The target was a DUF4164 domain-containing protein from Hyphomicrobiales. Its binding site ran along one face of a long helix and into the loop that follows it. The starting design was a 93-residue minibinder with two helices joined by a loop. All structures were modeled, and every effect on binding reported here is a prediction drawn from them, not a measurement.

Target sequence: MADEPDSSLLTLVRRIDARTERMAEDIHHLEVRVTALEEAVVENSRRFERLEHRVGRIERALDPIDLQ

Starting binder sequence: SKESEEEKRRELRAMLRYITAALKYGKAAQADAEQISEELREEIREARRRGERSASRRAHDALALLTVQTAAITAFIGGLERALDMVSRSLRQ

Predicted complex (target, then binder):
Amino acid sequence: MADEPDSSLLTLVRRIDARTERMAEDIHHLEVRVTALEEAVVENSRRFERLEHRVGRIERALDPIDLQ
Amino acid sequence: SKESEEEKRRELRAMLRYITAALKYGKAAQADAEQISEELREEIREARRRGERSASRRAHDALALLTVQTAAITAFIGGLERALDMVSRSLRQ
Repeated sequence: MADEPDSSLLTLVRRIDARTERMAEDIHHLEVRVTALEEAVVENSRRFERLEHRVGRIERALDPIDLQ
Repeated sequence: SKESEEEKRRELRAMLRYITAALKYGKAAQADAEQISEELREEIREARRRGERSASRRAHDALALLTVQTAAITAFIGGLERALDMVSRSLRQ
């Protein structure tokens, strides 16, 4: 004896499908935010390199100058 | 001579401006790094709550790298502050 789906079962399946779709969208948005943060870290690395270069120039400029 | 001292002071004032600009740049980078770190920790918590191991690992790796960079930025800021002190004192003499 095989039971056919009724309107209650179809409603449940549709709710599960909608929830699954929202979860997939939430996961996608999470991945987008993580990617954006990874890119921000890369940009900060470039700012660090610029700072390192400026510090090096300052240190070299100060070495030959007698500031004492 | 007066001309030589004027040249030296002019050079020191240019150096002071350069160090000041570098400090402003470094402190902005430090503040941004701290904000990015807070956001990364939040995303790590969210990814773990959702069982998203790939996103959690990516965010954790980014945070680890940023932590090293932040320590380096902080050290350079300290060096710049010491240089600022030296130049400032020389200009007051």

In step 1, the sequence containing A62L was predicted to bind the target more loosely than the starting design. Binder Ala62, in the second helix, had only grazed target Glu38 and Val41. The leucine variant could not be placed reliably on the target, which suggested that this small gap did not readily accept a branched side chain.

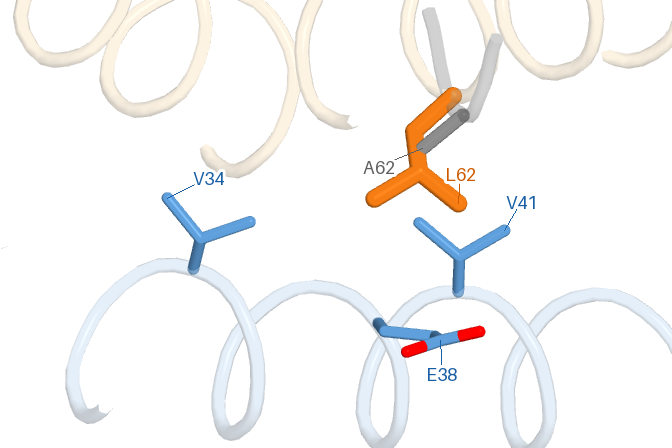
A62L is shown with target Val34, Glu38 and Val41, with the old side chain in gray, the new one in orange and target residues in blue. The close-ups each come from a single predicted structure, whose polar contacts are dashed; the text goes by what most predictions agree on, which may be fewer bonds.

Step 2 introduced E39F/E52N/M86Y, and predicted binding deteriorated sharply. Binder Glu39 in the first helix had rested on target Leu37, Glu52 in the loop on target Ile27 and Leu30, and Met86 in the second helix on target Leu67. No dependable complex emerged. Either new aromatic ring might have been too bulky, but the three edits could not be separated.

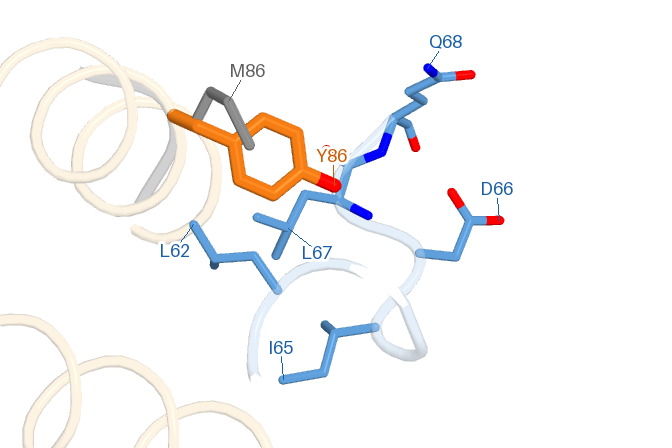
M86Y is overlaid on the earlier design's pose, beside target Leu62, Ile65 and Leu67.

M15N, in step 3, was a large loss for predicted binding. Binder Met15, in the first helix, had lain against target Ile58 and Ala61, and the variant's position on the target was uncertain. A short, polar asparagine was probably a poor substitute for flexible methionine on this nonpolar patch.

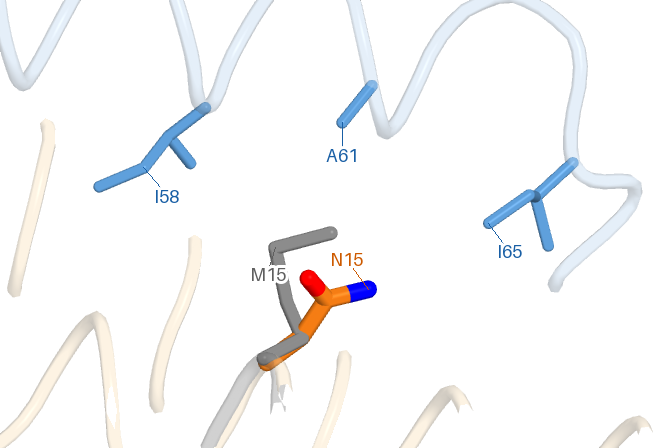
M15N is overlaid on the earlier design's pose, beside target Ile58, Ala61 and Ile65.

With E43I in step 4, modeled binding dropped steeply. Binder Glu43, in the first helix, had packed against target Leu30 and Arg33 and formed a salt bridge with that arginine. The variant gave no reliable binding arrangement. Isoleucine could offer nonpolar surface but no negative charge, so the missing salt bridge was a likely cause.

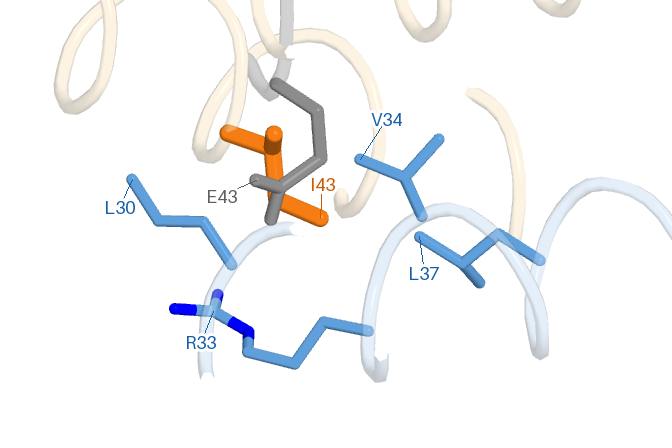
E43I is shown with target Leu30, Arg33, Val34 and Leu37.

In step 5, variant Q69W showed a large loss of predicted affinity. Binder Gln69, in the second helix, had hydrogen-bonded to target Asn44 and Ser45. Tryptophan is much larger and cannot reproduce an amide's pairing of donor and acceptor, which may explain why the complex could not be modeled with confidence.

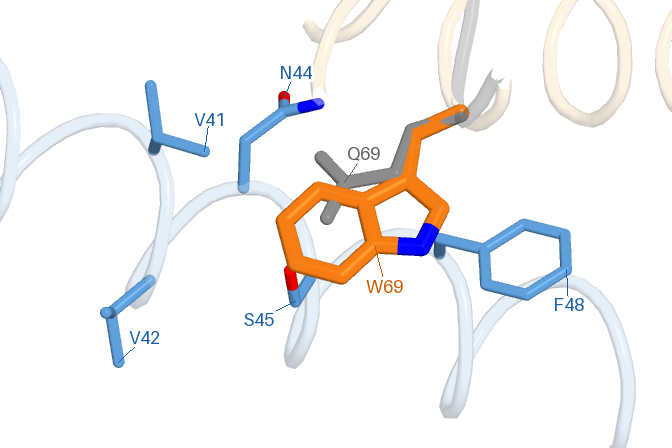
Q69W is overlaid on the earlier design's pose, beside target Asn44, Ser45 and Phe48.

For E52Q, in step 6, predicted binding was higher. Binder Glu52 had covered target Ile27 and Leu30 while holding its negative charge close to target Glu31. Glutamine, nearly identical in shape but neutral, kept both packing contacts, so the gain probably came from relieving that repulsion. This variant became the best design so far, and E52Q was carried forward.

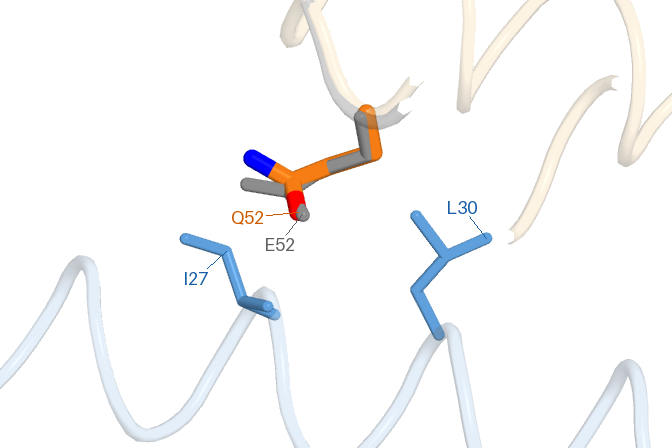
E52Q is shown with target Ile27 and Leu30.

In step 7, the sequence containing M15W/A22D/I36V was predicted to bind far more loosely than the best design so far. All three positions lay in the binder's first helix, where Met15 had contacted target Ile58 and Ala61, Ala22 target Arg54, and Ile36 target Ala40. The variant had no well-defined placement. Added bulk, a charge in a close-packed spot and a shortened side chain were all plausible causes, but none was tested alone.

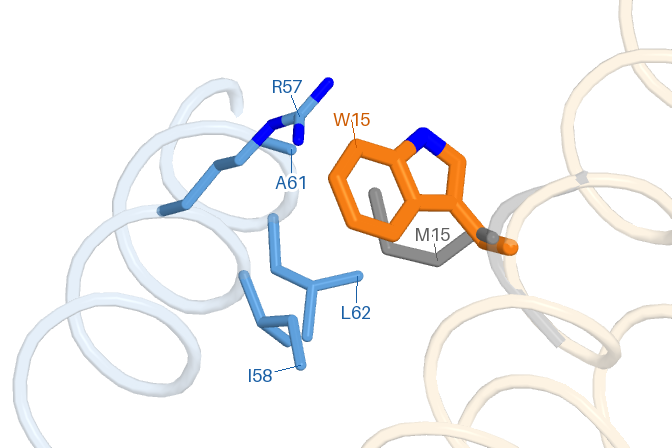
M15W is overlaid on the earlier design's pose, beside target Ile58, Ala61 and Leu62.

Step 8 introduced E43R, and computed binding deteriorated greatly, leaving no trustworthy model of the complex. The edit replaced the binder's acidic partner for target Arg33 with another positive charge. Together with the isoleucine result, this suggested that the position needed its negative charge, and that a long or nonpolar side chain was not enough.

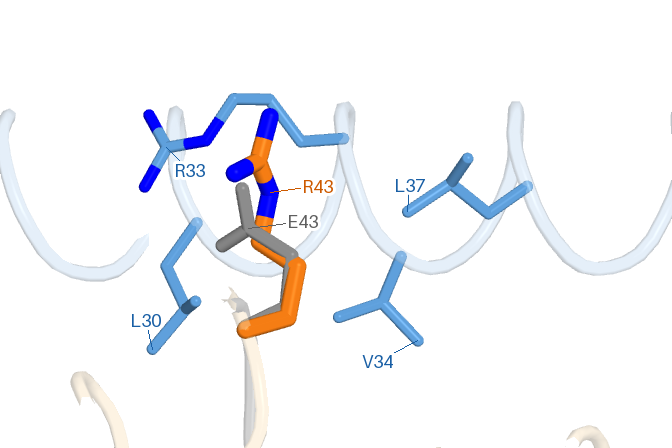
E43R is overlaid on the earlier design's pose, beside target Leu30, Arg33 and Leu37.

A62L, now added to the E52Q design in step 9, was a large loss for predicted binding. This time the complex could be modeled, and binder Leu62 packed against target Glu38, which alanine had only brushed. However, binder Arg58 lost its packing on that same glutamate, binder Leu65 lost target Val41, and binder Tyr25 lost target Arg54. The leucine appeared to gain its contact by disturbing the fit of other residues, consistent with step 1.

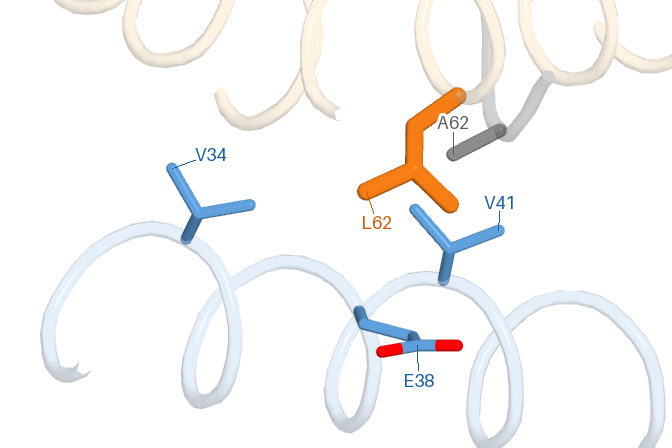
A62L is shown in the E52Q design with target Val34, Glu38 and Val41.

Given A33L/L40V/I73T in step 10, modeled binding fell heavily. In the binder's first helix, Ala33 had been in marginal contact with target Asn44, and Leu40 had packed on target Leu37. In the second, Ile73 had leaned on target Phe48 and Leu51. The variant could not be positioned with any certainty. The edits enlarged one side chain and trimmed two nonpolar ones, and their separate effects remained unknown.

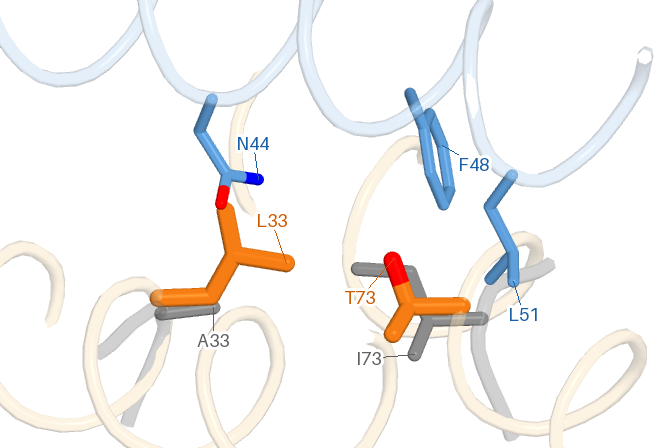
I73T and A33L are overlaid on the earlier design's pose, beside target Asn44, Phe48 and Leu51.

In step 11, variant Q69L showed a large loss of predicted affinity and yielded no reliable complex. Leucine is much closer to glutamine in size than tryptophan is, but it cannot form side-chain hydrogen bonds with target Asn44 or Ser45. Bulk alone was therefore unlikely to explain both results at binder position 69, and the polar amide seemed to matter.

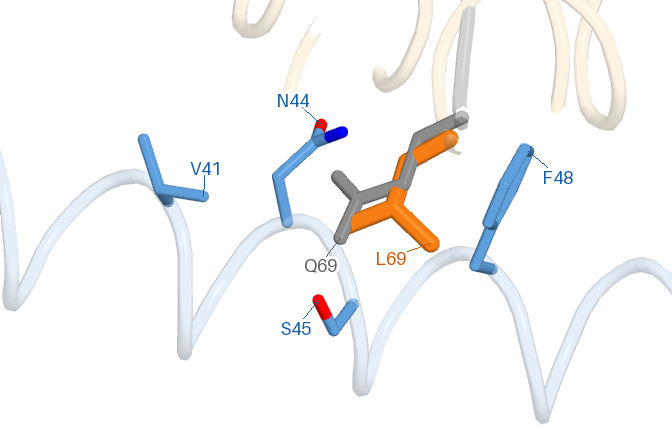
Q69L is overlaid on the earlier design's pose, beside target Asn44, Ser45 and Phe48.

For I73L, in step 12, predicted binding was lower. Binder Leu73 kept isoleucine's contact with target Phe48 but no longer reached target Leu51, and binder Tyr25 lost its packing on target Arg54. The two side chains have the same composition, so the difference probably reflected how their shapes fitted this patch.

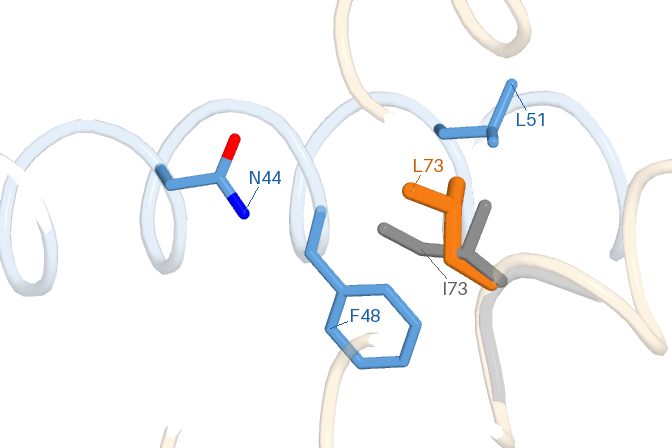
I73L is shown with target Asn44, Phe48 and Leu51.

In step 13, the sequence containing I73Y was predicted to bind more tightly. Binder Tyr73 retained the packing on target Phe48 and Leu51, and also reached target Asn44, hydrogen-bonding to both its side chain and its backbone. Binder Tyr25 gained a hydrogen bond to the backbone of target Arg47, and the backbone of binder Ala29 gained one to target Asn44. Hydrogen bonds from binder Tyr18 to target Arg57 and from binder Gln69 to target Asn44 were lost. A ring tipped with a hydroxyl apparently suited a spot where nonpolar and polar surfaces met. I73Y joined E52Q in the best design so far.

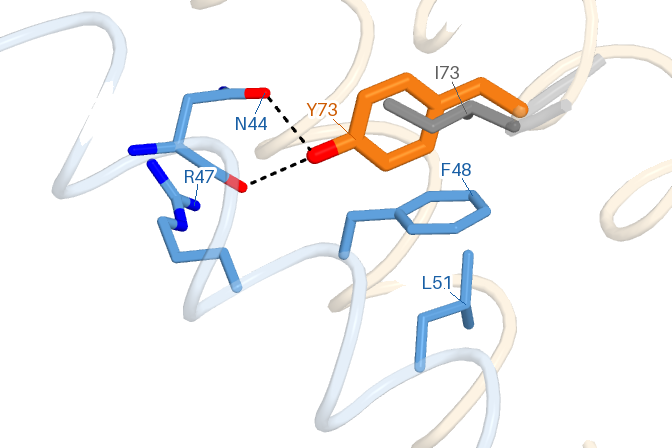
I73Y is shown with target Asn44, Arg47, Phe48 and Leu51.

Step 14 introduced E46I, and predicted binding remained about the same. Binder Glu46, in the first helix, had packed on target Leu30, whereas isoleucine only skimmed Leu30 and Arg33. Elsewhere, binder Tyr18 gained a hydrogen bond to target Arg57 and packing on target Ile58. These changes may have offset each other, and the edit was not kept.

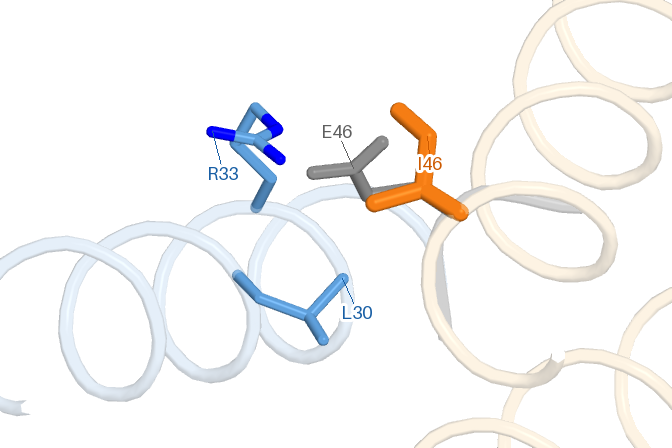
E46I is shown with target Leu30 and Arg33.

D32V/E43L/Q69N, in step 15, was a large loss for predicted binding, and the binder's placement was unresolved. The edits removed the charges behind the salt bridges from binder Asp32, in the first helix, to target Arg47 and from binder Glu43 to target Arg33. They also shortened the amide that had bonded to target Ser45. The result agreed with earlier losses at positions 43 and 69, although no single edit could be held responsible.

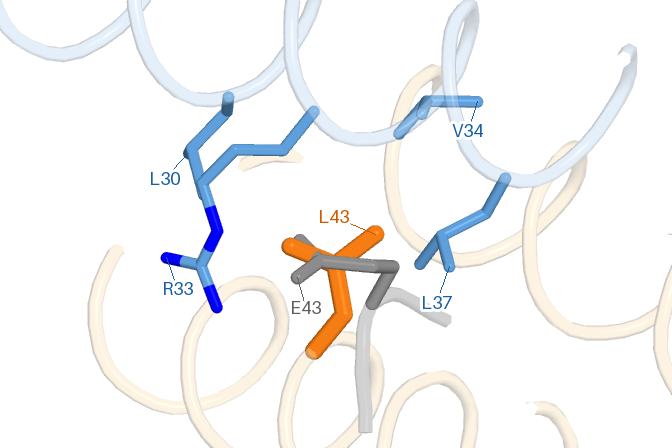
E43L is shown with target Leu30, Arg33, Val34 and Leu37.

With E39A/A55L/A83L in step 16, modeled binding rose. Binder Ala39 still touched target Leu37, as glutamate had. In the second helix, binder Leu55 extended alanine's contact with target Leu30 to Glu31 and Val34, and binder Leu83 settled against target Leu62, which alanine had scarcely reached. In the first helix, binder Lys8 gained packing on target Ile65 and Asp66, and binder Leu12 on target Ile65. Fuller nonpolar packing near both ends of the site was a plausible explanation, but the gain belonged to the three edits together, and all were kept.

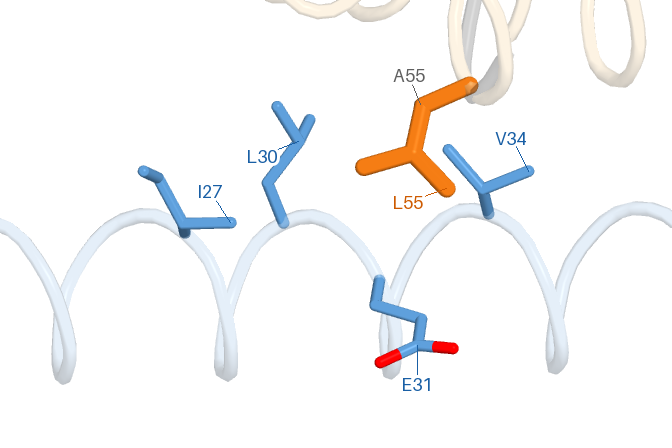
A55L is shown with target Ile27, Leu30, Glu31 and Val34.

The best design overall carried E39A/E52Q/A55L/I73Y/A83L. It was predicted to bind far better than the starting design, and its interface was modeled with confidence.

Final binder sequence: SKESEEEKRRELRAMLRYITAALKYGKAAQADAEQISEALREEIREARRRGQRSLSRRAHDALALLTVQTAAYTAFIGGLERLLDMVSRSLRQ

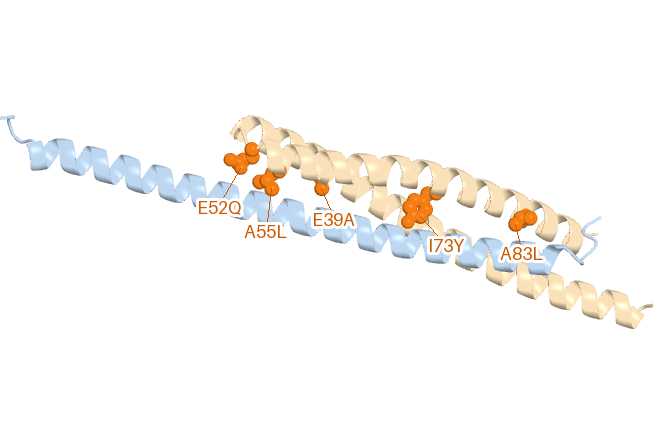
The whole final complex is shown with the target in pale blue, the binder in pale orange and the side chains that differ from the start as orange spheres.

For this target, the predictions favored a binder that covered the helix's nonpolar stripe while matching the polar residues along it. At the binder's polar positions, they favored an acid at 43 for target Arg33, neutral glutamine at 52 near target Glu31, and glutamine at 69 for target Asn44 and Ser45. Tyrosine at 73 served both target Asn44 and the Phe48 and Leu51 patch. Salt bridges from binder Asp32, Arg50 and Arg58 to target Arg47, Asp26 and Glu38, respectively, were also present, though none was tested alone.

For nonpolar packing, the predictions favored methionine at binder position 15 against target Ile58 and Ala61, and a small residue at 62. Leucines at 55 and 83, facing target Val34 and Leu62, were favored as a set with alanine at 39. The changes to avoid were a short polar residue at 15, loss or reversal of the charge at 43, a negative charge at 52, a hydrophobic replacement at 69, and leucine at 62 or 73.